# Shaping a minibinder against yeast DSS4

The starting design was an 87-residue helical minibinder that could not be placed with confidence on its target, the protein DSS4 from Saccharomyces cerevisiae. All structures and binding effects described here were computed from modelled interfaces, not measured.

Target sequence: MSKATCSFEGCHSAVITINDDNIINLPEQVHSEFKLLENRTMRDATPSESNFLVVPDVWDFDNVGVSREIPSSILGDLSDKSDFVFEYGNSSWKIKKCLKYLICADCDKGPIGIICKVQDQTKNEERVLHLLSLRSLQIMGRN

Starting binder sequence: NSADEIEKRLKEMIEEHKEMREYLKKEGREKDLKKIEIAIKMLEKALEEVERLKKENGGKDPPILKAVRRLIKPSEVELETLKYEKQ

Backbone model:
Amino acid sequence: MSKATCSFEGCHSAVITINDDNIINLPEQVHSEFKLLENRTMRDATPSESNFLVVPDVWDFDNVGVSREIPSSILGDLSDKSDFVFEYGNSSWKIKKCLKYLICADCDKGPIGIICKVQDQTKNEERVLHLLSLRSLQIMGRN
Amino acid sequence: NSADEIEKRLKEMIEEHKEMREYLKKEGREKDLKKIEIAIKMLEKALEEVERLKKENGGKDPPILKAVRRLIKPSEVELETLKYEKQ
Repeated sequence: MSKATCSFEGCHSAVITINDDNIINLPEQVHSEFKLLENRTMRDATPSESNFLVVPDVWDFDNVGVSREIPSSILGDLSDKSDFVFEYGNSSWKIKKCLKYLICADCDKGPIGIICKVQDQTKNEERVLHLLSLRSLQIMGRN
Repeated sequence: NSADEIEKRLKEMIEEHKEMREYLKKEGREKDLKKIEIAIKMLEKALEEVERLKKENGGKDPPILKAVRRLIKPSEVELETLKYEKQ
């Protein structure tokens, strides 16, 4: 089981144990458009630069906080981004709006993810999800 | 970071959670109401721990304060999530 930890040298607090079933792939532009933190000490073992982890239950986090800053209007309205879609739980979801940034609760560094409003493309249902950017974190593996 | 700052934050969080609790009762959202009630109980217990720490140690115990902070942060994330699902 892999763990994602805070990438800052003075911190390294565990953020979450990675459930591989909840890893999603999003366009590279999602990371750049939300201006998410880039892990500067990345090893080339990162599986994809656009990989995110869906965290449906907040209490699965070992360590997480919410930034008090609100994303800019360009980050909050994503209707124009037709490729901001992903597969999760046997459904296709579109990211509609970035609502808040996620941060490391121990050191307050980030953003390491987003709270976003998503829409099921088939059922036209909306919900709120927590998406954690694996590019923002240090991945610590077990064999 | 200090015991005083954490105590103030705990009181603020408890009040915000109680406001959400009343909203969720009116909406009949029973599963979310249970989540909020659990969070309130944990935050109130943490407040008691911090108040005891202030009496006994002058509010200086970094491991206890870190543990309380780690409770506060996920509760804040959950509260924000529930606020956005209110729409």

Every substitution was made in the binder, and each step was compared with the working design, meaning the best design up to that point.

## 1. K35R and P74K

Without a reliable pose, the binder's Lys35 (helix 2) and Pro74 (helix 3) had no assignable contacts. Introducing K35R and P74K greatly raised predicted affinity, and both entered the working design.

Lys74 packed against target Val58 and Trp59 and hydrogen-bonded to the Phe61 backbone, while Arg35 only grazed target Asp57. Removing proline probably steadied helix 3, although this step did not separate the two substitutions.

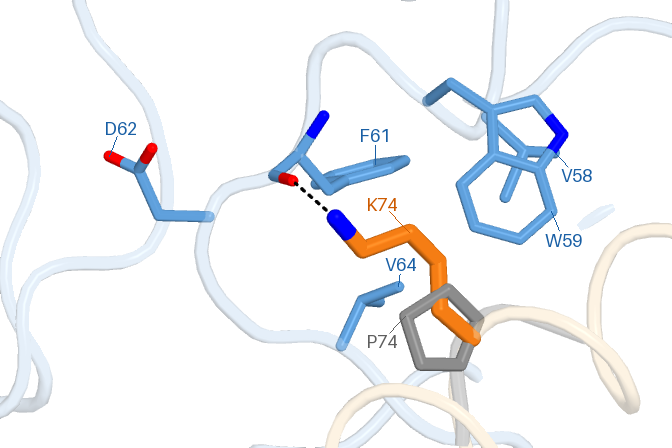
P74K is shown with the old side chain in gray, the new one in orange, and target Val58, Trp59, Phe61, Asp62 and Val64 in blue. These views use one predicted model apiece and draw its polar contacts as dashes; only those that persist from model to model count as bonds in the text.

## 2. S75V and E78Y

On helix 3, Ser75 brushed target Trp59, while Glu78 hydrogen-bonded to it and packed against both it and Val58. S75V with E78Y hardly moved predicted binding and was not kept.

Both new side chains lay against target Trp59, but the hydrogen bond and some packing elsewhere disappeared. Gains and losses may have cancelled.

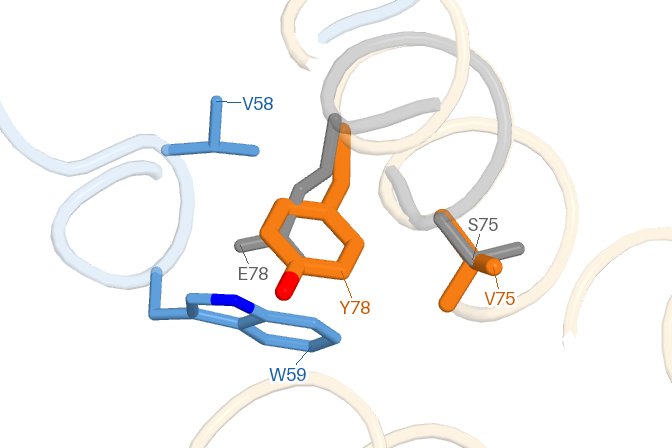
S75V and E78Y are shown beside target Val58 and Trp59.

## 3. R70N and K74W

Arg70, on helix 3, formed a salt bridge with target Asp106, and Lys74 touched target Val58, Trp59 and Phe61. For the R70N and K74W variant, expected binding was on par with the working design's, so neither was adopted.

Asn70 hydrogen-bonded to target Asp106, while Trp74 kept the packing and bonded to the target's Val58 backbone. Each apparently offered a comparable replacement.

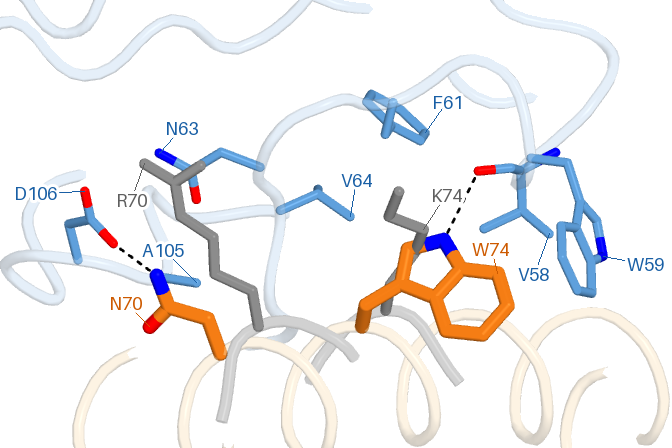
R70N and K74W appear with target Val58, Trp59, Phe61 and Asp106.

## 4. S75M and E78F

Binder Ser75 still skimmed target Trp59, and Glu78 lay against it and Val58. Introducing S75M and E78F left predicted affinity about the same, and the working design stood.

Both new residues packed against target Trp59, but its hydrogen bond was lost, as were contacts with target Val66 and Val128. Extra hydrophobic bulk here seemed insufficient by itself.

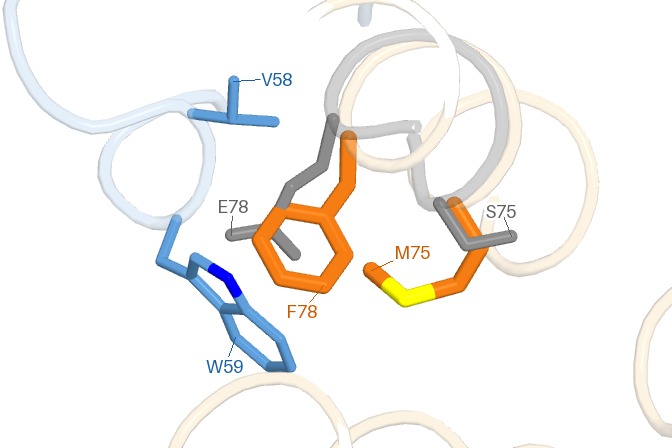
S75M and E78F are drawn next to target Val58 and Trp59.

## 5. K74L and E78F

Binder Lys74 and Glu78 both rested on target Val58 and Trp59, and each supplied a hydrogen bond. K74L with E78F slightly improved predicted binding, and both were carried forward.

Leu74 packed against target Trp59 and Phe61, and Phe78 against target Val58 and Trp59. Nonpolar side chains plausibly suited this hydrophobic patch enough to offset the lost hydrogen bonds.

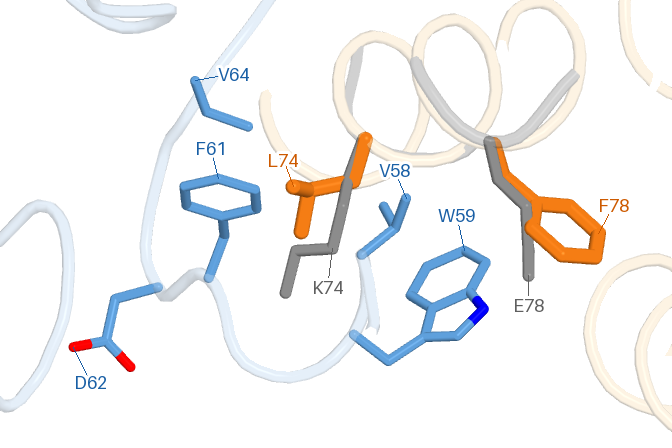
K74L and E78F are shown with target Val58, Trp59, Phe61 and Val64.

## 6. K66R and Y84L

Toward opposite ends of helix 3, Lys66 paired with target Asp106 and Tyr84 lay against target Leu99 and Lys100. For the K66R and Y84L variant, expected binding roughly matched the working design's, and the pair was set aside.

Arg66 touched target Asp106 without a salt bridge, and Leu84 reached only Leu99. A new bridge from binder Arg35 to target Asp57 may have compensated.

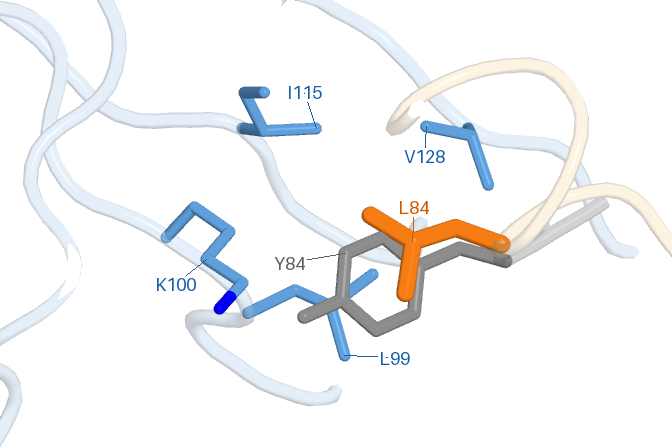
Y84L appears beside target Leu99, Lys100, Ile115 and Val128.

## 7. R35K and F78M

Binder Arg35 had no lasting contact, whereas Phe78 covered target Val58 and Trp59. Introducing R35K and F78M lowered predicted affinity, so both were dropped.

Met78 kept the same partners and Lys35 had none, so their contacts did not explain the loss. Elsewhere, binder Arg9 approached target Arg68, a possible repulsion, though binder Glu76 gained a salt bridge to that same residue.

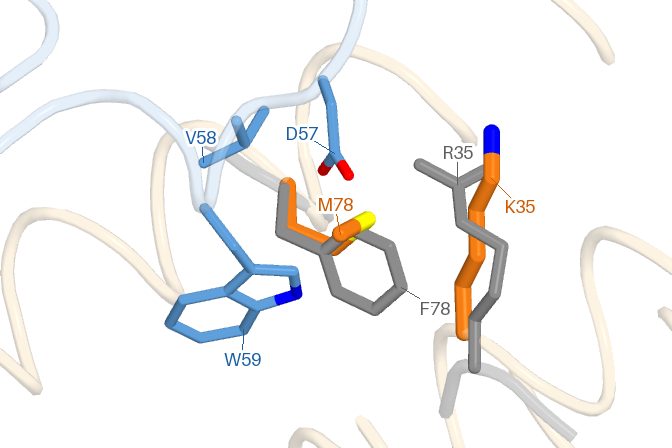
R35K and F78M are shown with target Asp57, Val58 and Trp59.

## 8. K66R and K73R

On helix 3, Lys66 formed a salt bridge with target Asp106, while Lys73 formed one with target Asp108 and touched Ala105. K66R with K73R slightly improved predicted binding, and both joined the working design.

Arg66 made no steady contact. Arg73 preserved lysine's interactions and added a hydrogen bond to the target's Ala105 backbone. Its branched guanidinium group may have suited this acidic loop, although K73R was not tested alone.

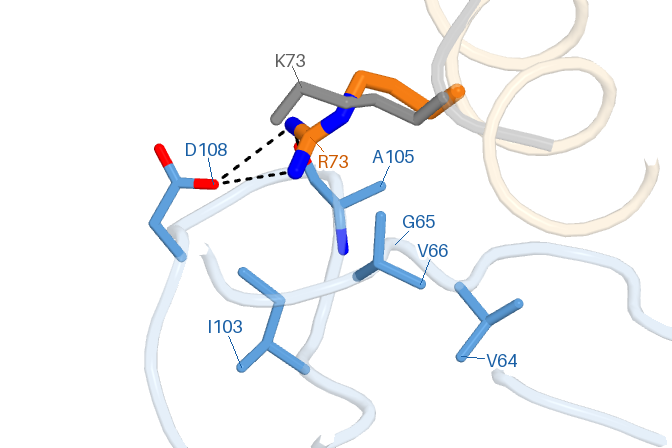
K73R is drawn among target Gly65, Ile103, Ala105 and Asp108.

## 9. R69L and Q87D

Arg69, on helix 3, hydrogen-bonded to the target's Ala105 backbone, while the binder's terminal Gln87 had no regular partner. For the R69L and Q87D variant, expected binding was level with the working design's, and neither was retained.

Neither new residue engaged the target, and binder Arg70 moved from target Asp106 to Asp62 and Asn63. The bond from position 69 therefore seemed dispensable.

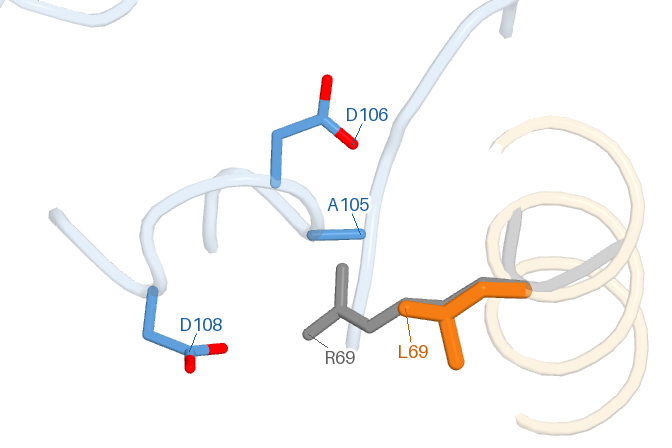
R69L appears with target Ala105, Asp106 and Asp108.

## 10. R73K and L74P

Binder Arg73 held target Ala105 and Asp108, and Leu74 now nestled among target Val58, Trp59, Phe61 and Val64. Introducing R73K and L74P sharply lowered predicted affinity, and the pair was discarded.

Lys73 kept the salt bridge but lost the backbone bond, and Pro74 reached only target Trp59 and Val64. Proline lacks the amide hydrogen that a helix uses for hydrogen bonding, so distortion was a likely contributor, consistent with step 1.

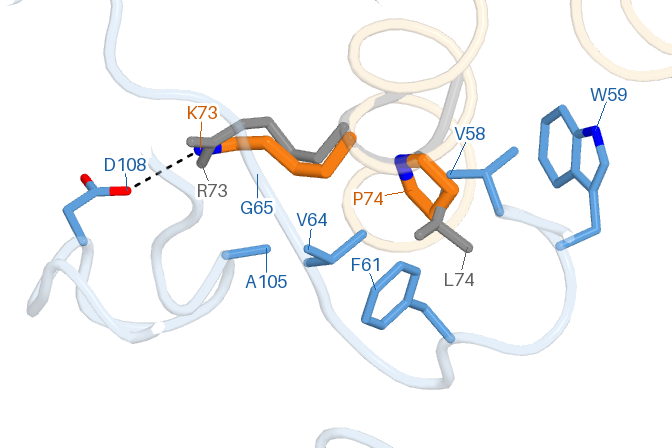
R73K and L74P are shown with target Val58, Trp59, Phe61, Val64, Ala105 and Asp108.

## 11. Y84W and E85V

Late in helix 3, Tyr84 touched target Leu99 and Lys100, and Glu85 touched target Val128. Y84W with E85V slightly impaired predicted binding and was not kept.

Val85 still met target Val128, but Trp84 missed Lys100. That contact had also vanished in step 6 without a net penalty, so the cause remained unclear.

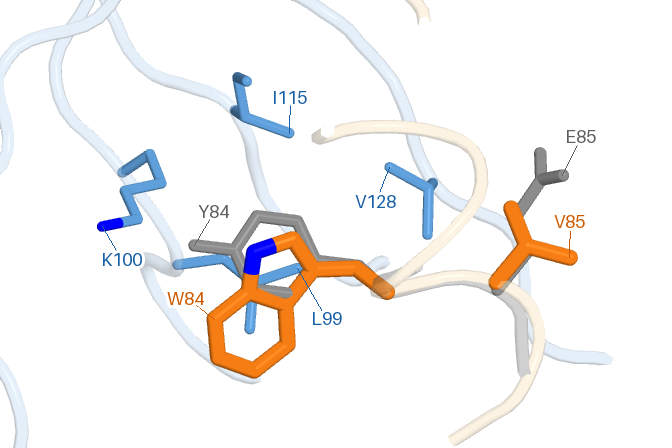
Y84W and E85V are drawn beside target Leu99, Lys100, Ile115 and Val128.

## 12. R70K and V77Y

Binder Arg70 paired with target Asp106, and Val77, on the same helix, sat against target Val58, Val64, Gly65 and Val66. For the R70K and V77Y variant, expected binding was far weaker than that of the working design, which stayed in place.

No reliable pose emerged, leaving no contacts to interpret. Tyrosine may have been too large for valine's site, though R70K could have contributed.

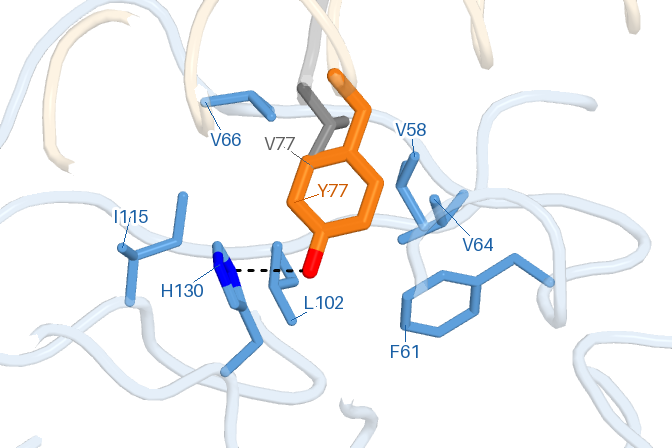
V77Y appears with target Val58, Phe61, Val64, Val66 and His130.

## 13. R69K and L74G

Binder Arg69 bonded to the target's Ala105 backbone, and Leu74 covered the patch around target Trp59. Introducing R69K and L74G lowered predicted affinity, and neither was adopted.

Lys69 had no stable partner, and Gly74 only skimmed the patch. Having no side chain and a low helix propensity, glycine probably cost both packing and rigidity.

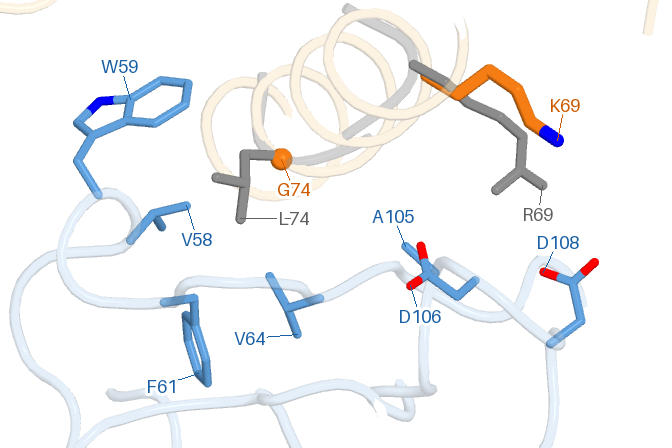
R69K and L74G are shown with target Val58, Trp59, Val64 and Ala105.

## 14. M42L and V77N

Met42 reached from helix 2 to target Trp59, while Val77 occupied the site between target Val58, Val64 and Val66. M42L with V77N severely impaired predicted binding and was dropped.

Leu42 lost contact. Asn77 hydrogen-bonded to target His130 but no longer packed against Val64 or Gly65, and binder Thr81 lost its own bond to that histidine. Placing a polar amide among nonpolar groups was plausibly costly.

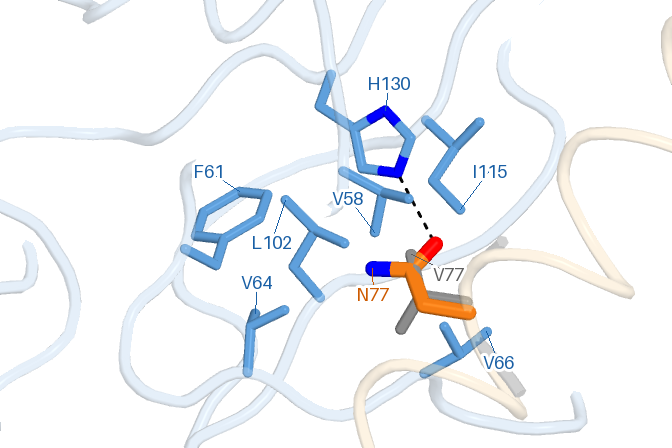
V77N is drawn among target Val58, Val64, Val66 and His130.

## 15. V77F and F78W

Binder Val77 lay against target Val58 and the Val64 to Val66 stretch, and Phe78 against target Val58 and Trp59. For the V77F and F78W variant, expected binding was far weaker than the working design's, so both were discarded.

Trp78 kept the same partners, while Phe77 reached further, to target Phe61, Leu102, Ile115 and His130. However, binder Met42, Arg69 and Leu74 all lost interactions, suggesting that the added bulk displaced the binder.

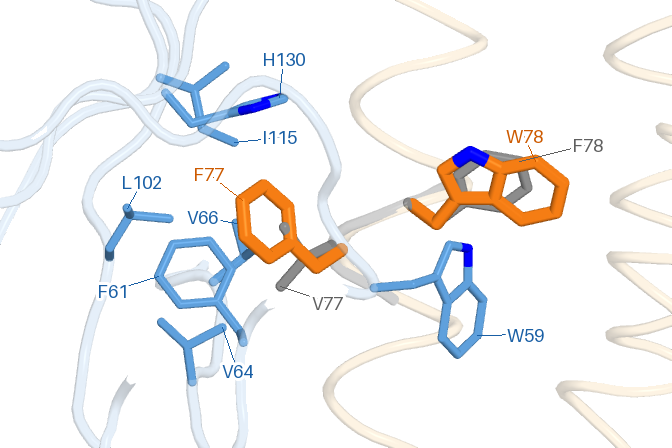
V77F and F78W appear with target Trp59, Phe61, Leu102, Ile115 and His130.

## 16. M42E and R69K

Binder Met42 touched target Trp59, and Arg69 bonded to the target's Ala105 backbone. Introducing M42E and R69K left predicted affinity about unchanged, and neither was kept.

Glu42 made no lasting contact, and Lys69 only brushed target Ala105 and Asp106. Both positions seemed secondary, though a new salt bridge from binder Arg66 to target Asp106 may have masked a loss.

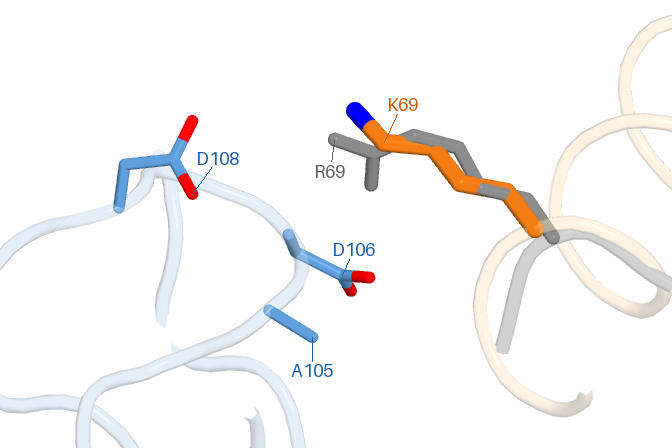
R69K is shown beside target Ala105, Asp106 and Asp108.

## The final design and what DSS4 wants from a binder

The best design came from step 8 and was predicted to bind far better than the start, with a confidently modelled interface. It carried K35R, K66R, K73R, P74L and E78F.

Final binder sequence: NSADEIEKRLKEMIEEHKEMREYLKKEGREKDLKRIEIAIKMLEKALEEVERLKKENGGKDPPILRAVRRLIRLSEVFLETLKYEKQ

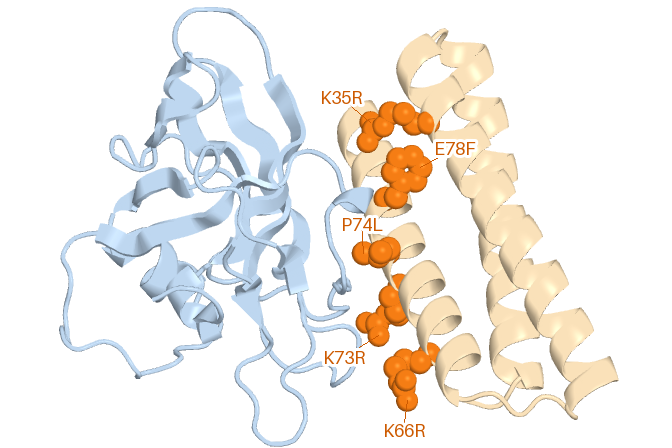
The final complex shows the target in pale blue and the binder in pale orange, with side chains that differ from the start as orange spheres.

The predictions favored an intact helix 3 with a hydrophobic center: leucine at binder position 74 and phenylalanine at 78 over target Val58 and Trp59, and a small nonpolar valine at 77 against target Val64 to Val66. Beside this center, they favored binder Arg73 at target Ala105 and Asp108, with a charged or polar residue at 70 facing target Asp106. Further along, binder Thr81 bonded to target His130, while Tyr84 and Glu85 covered target Leu99 and Val128, respectively.

Binder positions 42, 66, 69 and 75 appeared more tolerant. Although substitutions always came in pairs, the predictions consistently disfavored designs with proline or glycine at 74, or with an aromatic ring or polar amide at 77.